# Mutating a minibinder against an Aspergillus SnoaL-like protein

The target, a SnoaL-like domain-containing protein from Aspergillus: MTLIRDHLAFLPASFFKAVDNRDVDAIVSHFAPHATFTVQTDHVTVTGVDEIRNMFSAFIQSSRTMRHEITNIVVDEVNRRVSTEQTYVGELMDGTQNDMRNCNFFDVDGDGKFTRVMVWMAGASPLKSPSGQDAA

The starting design, a 72-residue minibinder: KKKLTEKEKKEARARIRLLQELYQSLKAILAEVKAEDPDGEDAAEQERRIKDIVELMADQNRQMKELRERLA

Modelled complex:
């Protein structure tokens, strides 16, 4: 299916809204089954919807507040790729304050699901590897 | 046709909500595009945009129907 600019731009906005709403099922519903999510700041990659769910569940549980705001979007319609610039403002339960400007890249398949997501953060990542990162 | 686990059912229902939101967004964009009054090459581009939006909306409906059938 050919995805148009408006569709491609909708997906990152919808994803950040799901994160800010703490809706883990909505977050995961954006991803293809074998998708990867990489926190480039920490050189950490999680693979597949189960690992992605665990990472976001841990982030949501450890965060007192979370707010993303997209400030710029670049769309490559031909290759179904989107990049975003966004602010992230949040407080972890341990009192850590985050006020960052971050950049994401999203690869999108023909069904409108993310196959690869990467994030660079202008600060220490509040996303932590699951303590039980599966060896399998 | 494999049965969905309870976790997969929750994800499918969340996916349906996402597709519904996208459908409504595309519908609003379609209305804005149809309200334009372009001429020449801009009119041809408008027609291409309308066609693409309509095809995407139809595809969203097909995806939702498939998910609803799996949840039934």

The binder's first helix lay across the target's helical residues D6, H7 and F10, reaching past the stretch from D23 to H30 to D50, R53, D111 and K113. Its second helix met the target's N-terminus, M1 to I4.

All structures and binding effects here were computed, and none were measured. A script chose the mutations, making each mutant from the current lead, the best design up to that point.

## The target's N-terminus and the length of helix 1

Compared with the starting design, the binder carrying L56I showed essentially no change in predicted affinity. On helix 2, L56 had rested against the target's M1, L3, I4 and H7. Isoleucine kept only L3 and H7, suggesting that leucine's extra hydrophobic contact was worth little.

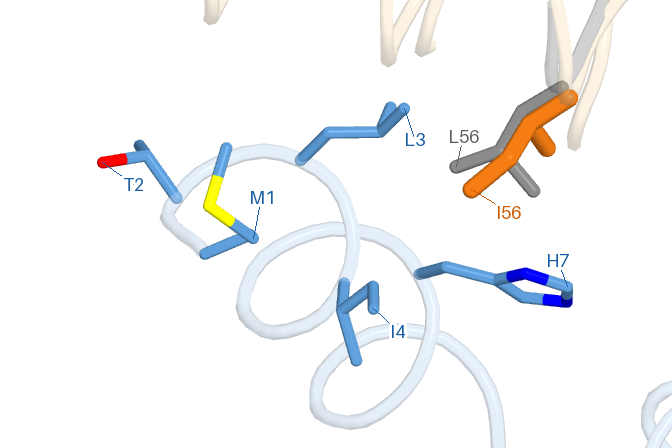
L56I beside the target's M1 to I4 and H7, with the old side chain gray, the new one orange and target residues blue. These views use one predicted model apiece and draw its polar contacts as dashes; the text counts only contacts that most of the models share.

K10W with L18V, both on helix 1, made the binder less potent in the prediction. Tryptophan only grazed the target's D25, where lysine had packed, and the shorter valine traded the target's F10 for A26 while keeping H30. The pose shifted, and the binder's K7 and E11 lost hold of the target's R53. Either mutation could have been responsible.

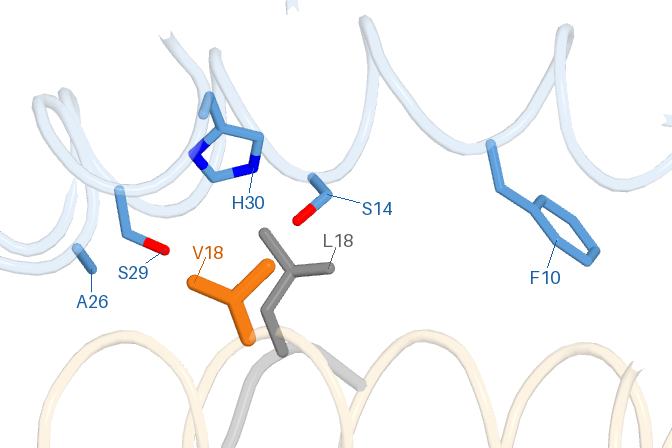
L18V among the target's F10, A26 and H30.

The E11K and I29V mutant's predicted engagement faded sharply, leaving no reliable pose. E11 had formed a salt bridge with the target's R53, so lysine may have turned attraction into repulsion. But I29, which lay against the target's D6, was shortened at the same time.

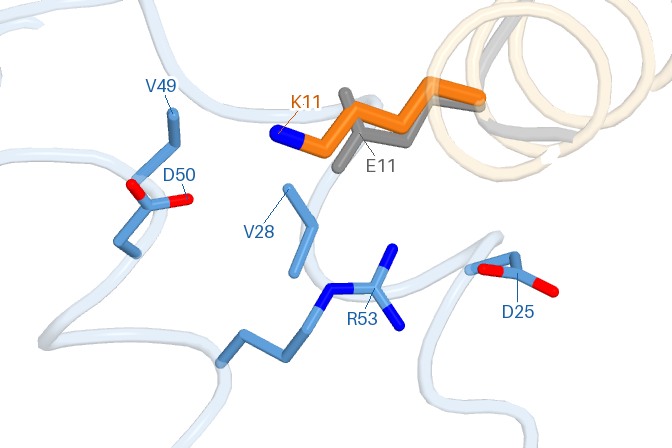
E11K laid onto the earlier pose, near the target's V28, D50 and R53.

The binder carrying K7L had about the same predicted affinity as the current lead. Leucine still leaned on the target's R53 but gave up lysine's salt bridge to D50. Exposed salt bridges often add little, because water already satisfies both charges.

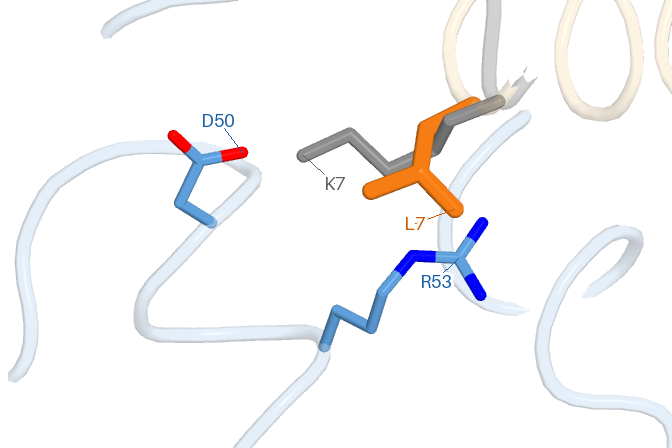
K7L beside the target's D50 and R53.

E21M with R49S left the binder far less potent, by prediction, and without a dependable pose. E21 had packed against the target's F10, while R49 on helix 2 had no lasting target contact. Methionine normally suits an aromatic neighbor, so the contacts did not explain this result.

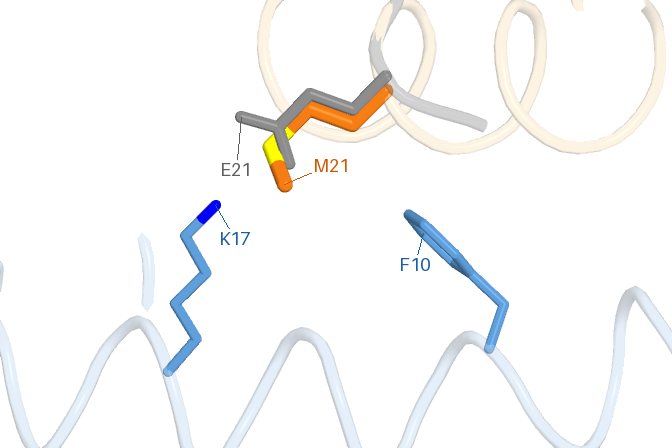
E21M laid onto the earlier pose, near the target's F10 and K17.

Modelled engagement fell steeply for the A14N and R15M mutant, which could not be placed with confidence. A14 had sat against the target's D25 and A26, and R15 had hydrogen-bonded to the backbone of its S29 and D111. Asparagine needs more room and methionine cannot donate those bonds, so both were suspects.

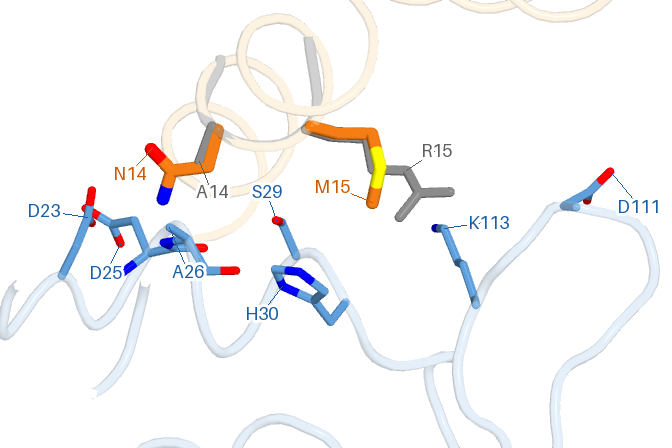
A14N and R15M laid onto the earlier pose, near the target's D25, A26, S29 and D111.

The binder carrying L56N showed a gain in predicted affinity and became the current lead. Where leucine had only packed, asparagine hydrogen-bonded to the target's H7 and the backbone of T2 and I4, while still touching I4. The binder's L26 and I53 also gained contacts, with the target's D6 and I4 respectively. A loop leaves backbone groups available for pairing, which may be why an amide outdid both leucine and isoleucine.

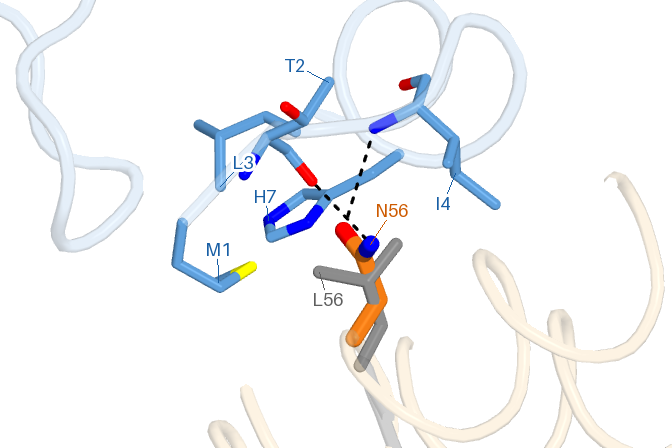
L56N beside the target's T2, I4 and H7.

## Helix 1, from the target's D6 to its R53

A14W was predicted to make the binder far less potent than the current lead, and no convincing pose emerged. Alanine had fitted closely against the target's D25 and A26, probably leaving no room for an indole ring. Crowding would also fit the earlier mutant containing A14N.

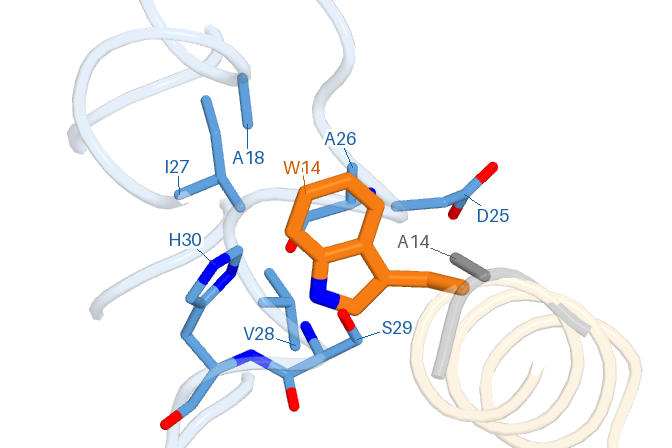
A14W laid onto the earlier pose, by the target's D25 to H30.

The R15Y and L22A mutant's computed engagement dropped heavily, with no settled pose. Tyrosine could hardly reproduce arginine's set of backbone hydrogen bonds, and alanine removed most of the side chain that had covered the target's H7 and F10. The two effects could not be separated.

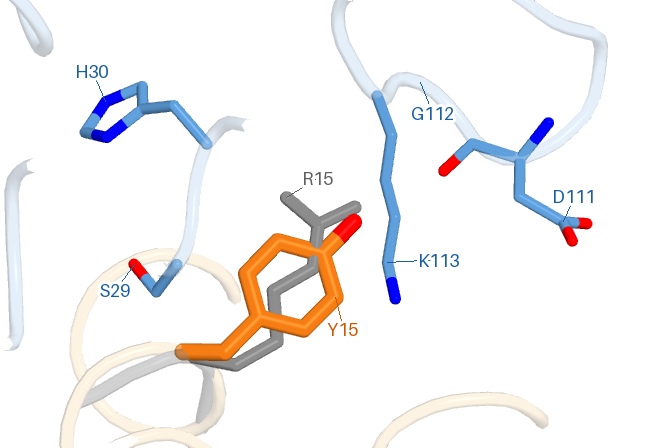
R15Y laid onto the earlier pose, near the target's S29, D111 and K113.

The binder carrying K7E and L26K showed a large loss of predicted affinity and had no trustworthy pose. Glutamate replaced the partner of the target's D50 with a like charge, while lysine replaced a leucine packed against the target's D6. Repulsion or lost packing may have contributed.

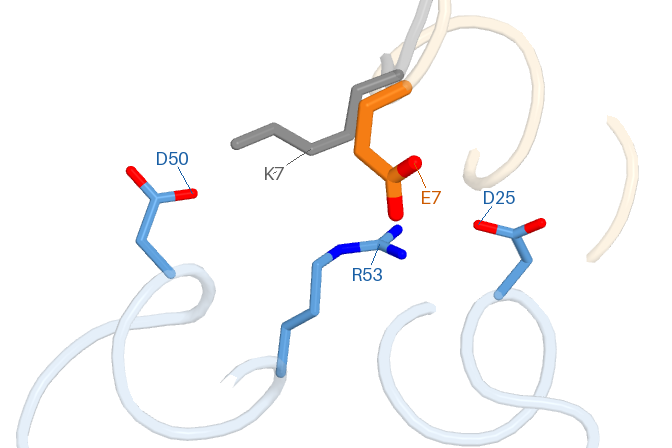
K7E laid onto the earlier pose, near the target's D50 and R53.

K7Q with E11V made the binder more potent in the prediction, and this mutant became the current lead, keeping N56. Glutamine still touched the target's R53, while valine settled against its D25, V28 and S29. The salt bridges to the target's D50 and R53 were both gone, but the binder's R15 added a hydrogen bond to the backbone of the target's G112, and N56 reached the target's M1. A snug nonpolar fit may have outweighed the exposed charge pairs, though neither mutation was tested alone.

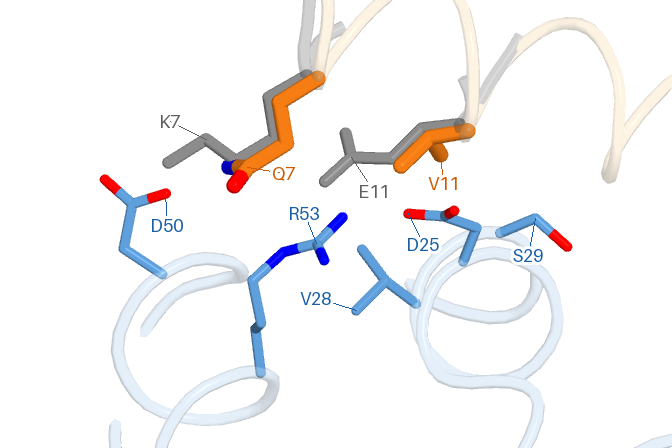
K7Q and E11V among the target's D25, V28, S29, D50 and R53.

The R15Q mutant's predicted engagement collapsed, and its pose was uncertain. Arginine had bonded to the backbone of the target's S29, D111 and G112 and packed against S29 and K113. Glutamine is shorter, neutral and has fewer hydrogen-bond donors, so it probably could not span them. This single mutation isolated the importance of R15.

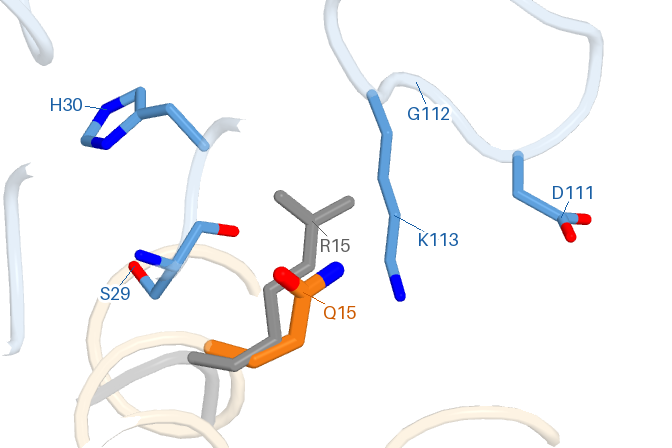
R15Q laid onto the earlier pose, near the target's S29 and D111 to K113.

## The two ends of the interface

Against the current lead, the binder carrying L26Y and D59I showed a large drop in predicted affinity. Tyrosine lay against the target's I4 and H7 instead of D6, and isoleucine kept aspartate's contact with the target's M1. The binder's I53 lost the target's I4, while N56 lost both M1 and its bond to the I4 backbone. The ring may have crowded this corner, although D59I could have shared the blame.

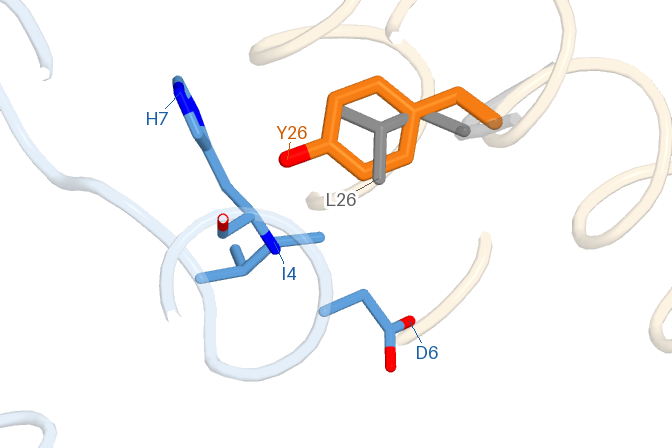
L26Y beside the target's I4, D6 and H7.

K3P left the binder about equally potent in the model. This position, in the loop before helix 1, made no persistent target contact as lysine or proline, and proline is usually tolerated just ahead of a helix.

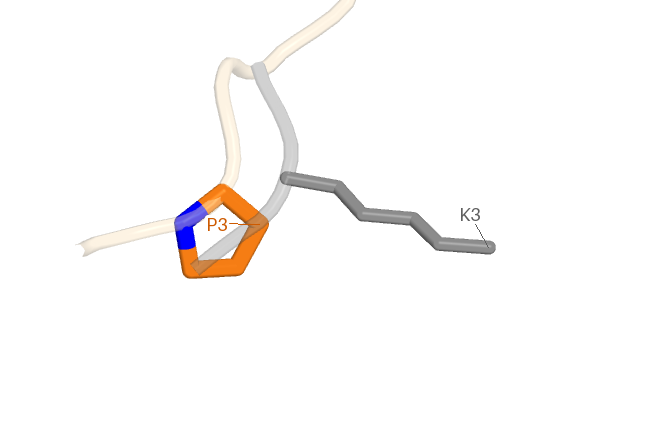
K3P, with no target residue close enough to draw.

Predicted engagement weakened greatly for the K10Y and L22Q mutant, which had no credible pose. Tyrosine removed a positive charge beside the target's D25, and glutamine put a polar group where leucine had met its H7 and F10. Either could have been costly.

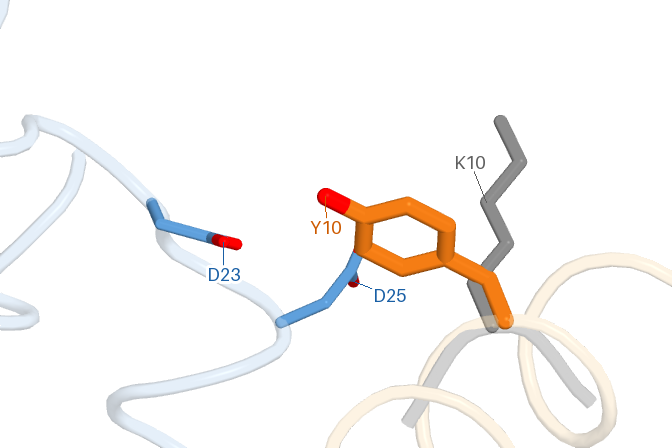
K10Y laid onto the earlier pose, near the target's D23 and D25.

The binder carrying K10S and V11I showed a steep loss of predicted affinity and took a different pose. Serine lost lysine's contact with the target's D25, and position 11 moved from the target's D25, V28 and S29 to its I4 and H7. Those new contacts reflected the relocated binder and said little about how isoleucine would fit valine's site.

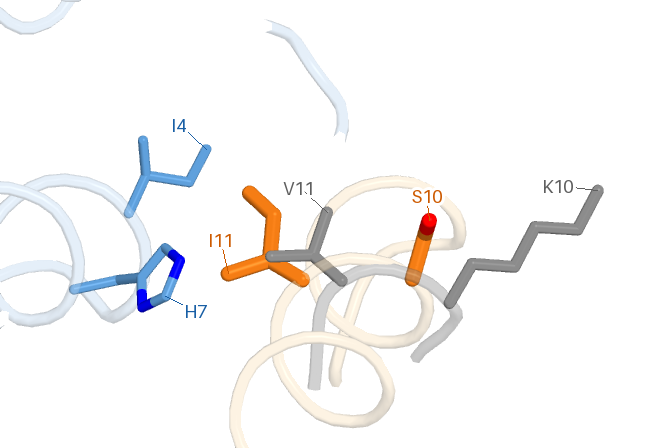
V11I and K10S, with the old binder laid onto the new pose, near the target's I4 and H7.

Q7A left predicted potency about the same, and the current lead kept Q7. Alanine only brushed the target's R53, where glutamine had packed. Together with K7L, this suggested that position 7 contributed little, hinting that valine mattered more in the K7Q and E11V pair.

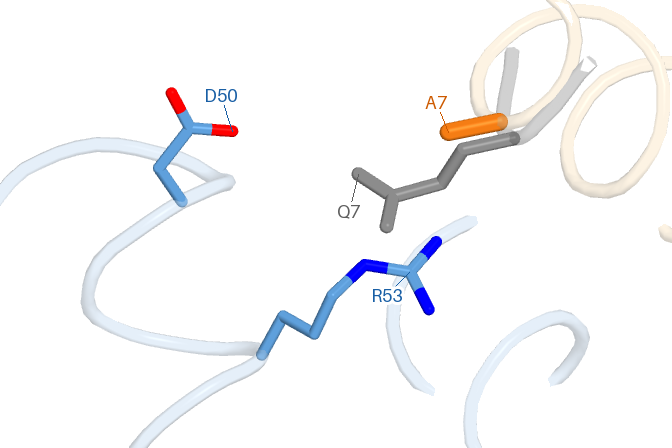
Q7A beside the target's D50 and R53.

## The whole interface

The best design overall carried K7Q, E11V and L56N. It was predicted to bind far better than the start, with a confidently modelled interface.

Its sequence: KKKLTEQEKKVARARIRLLQELYQSLKAILAEVKAEDPDGEDAAEQERRIKDIVENMADQNRQMKELRERLA

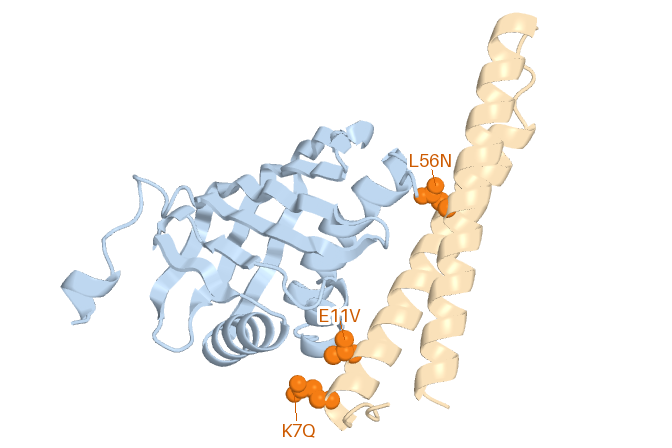
The final complex, with the target pale blue, the binder pale orange and side chains that differ from the start as orange spheres.

The predictions favored a binder that paired with the target's backbone: arginine at position 15 for the target's S29, D111 and G112, and asparagine at 56 for its T2 and I4, along with H7. They also favored a small side chain at 14, where alanine fitted against the target's D25 and A26. Each of these positions was tested by a single mutation.

From paired mutations, and so less certainly, they favored valine at 11 against the target's V28 and S29, lysine at 10 beside its D25, leucines at 18 and 22 around its F10, and leucine at 26 against its D6. Binder positions 3 and 7 were tolerant, and the salt bridges to the target's D50 and R53 appeared dispensable.

The predictions argued most clearly against replacing the binder's R15 or adding bulk at 14. More tentatively, they warned against shrinking the leucines around the target's F10 or crowding its N-terminus with an aromatic ring.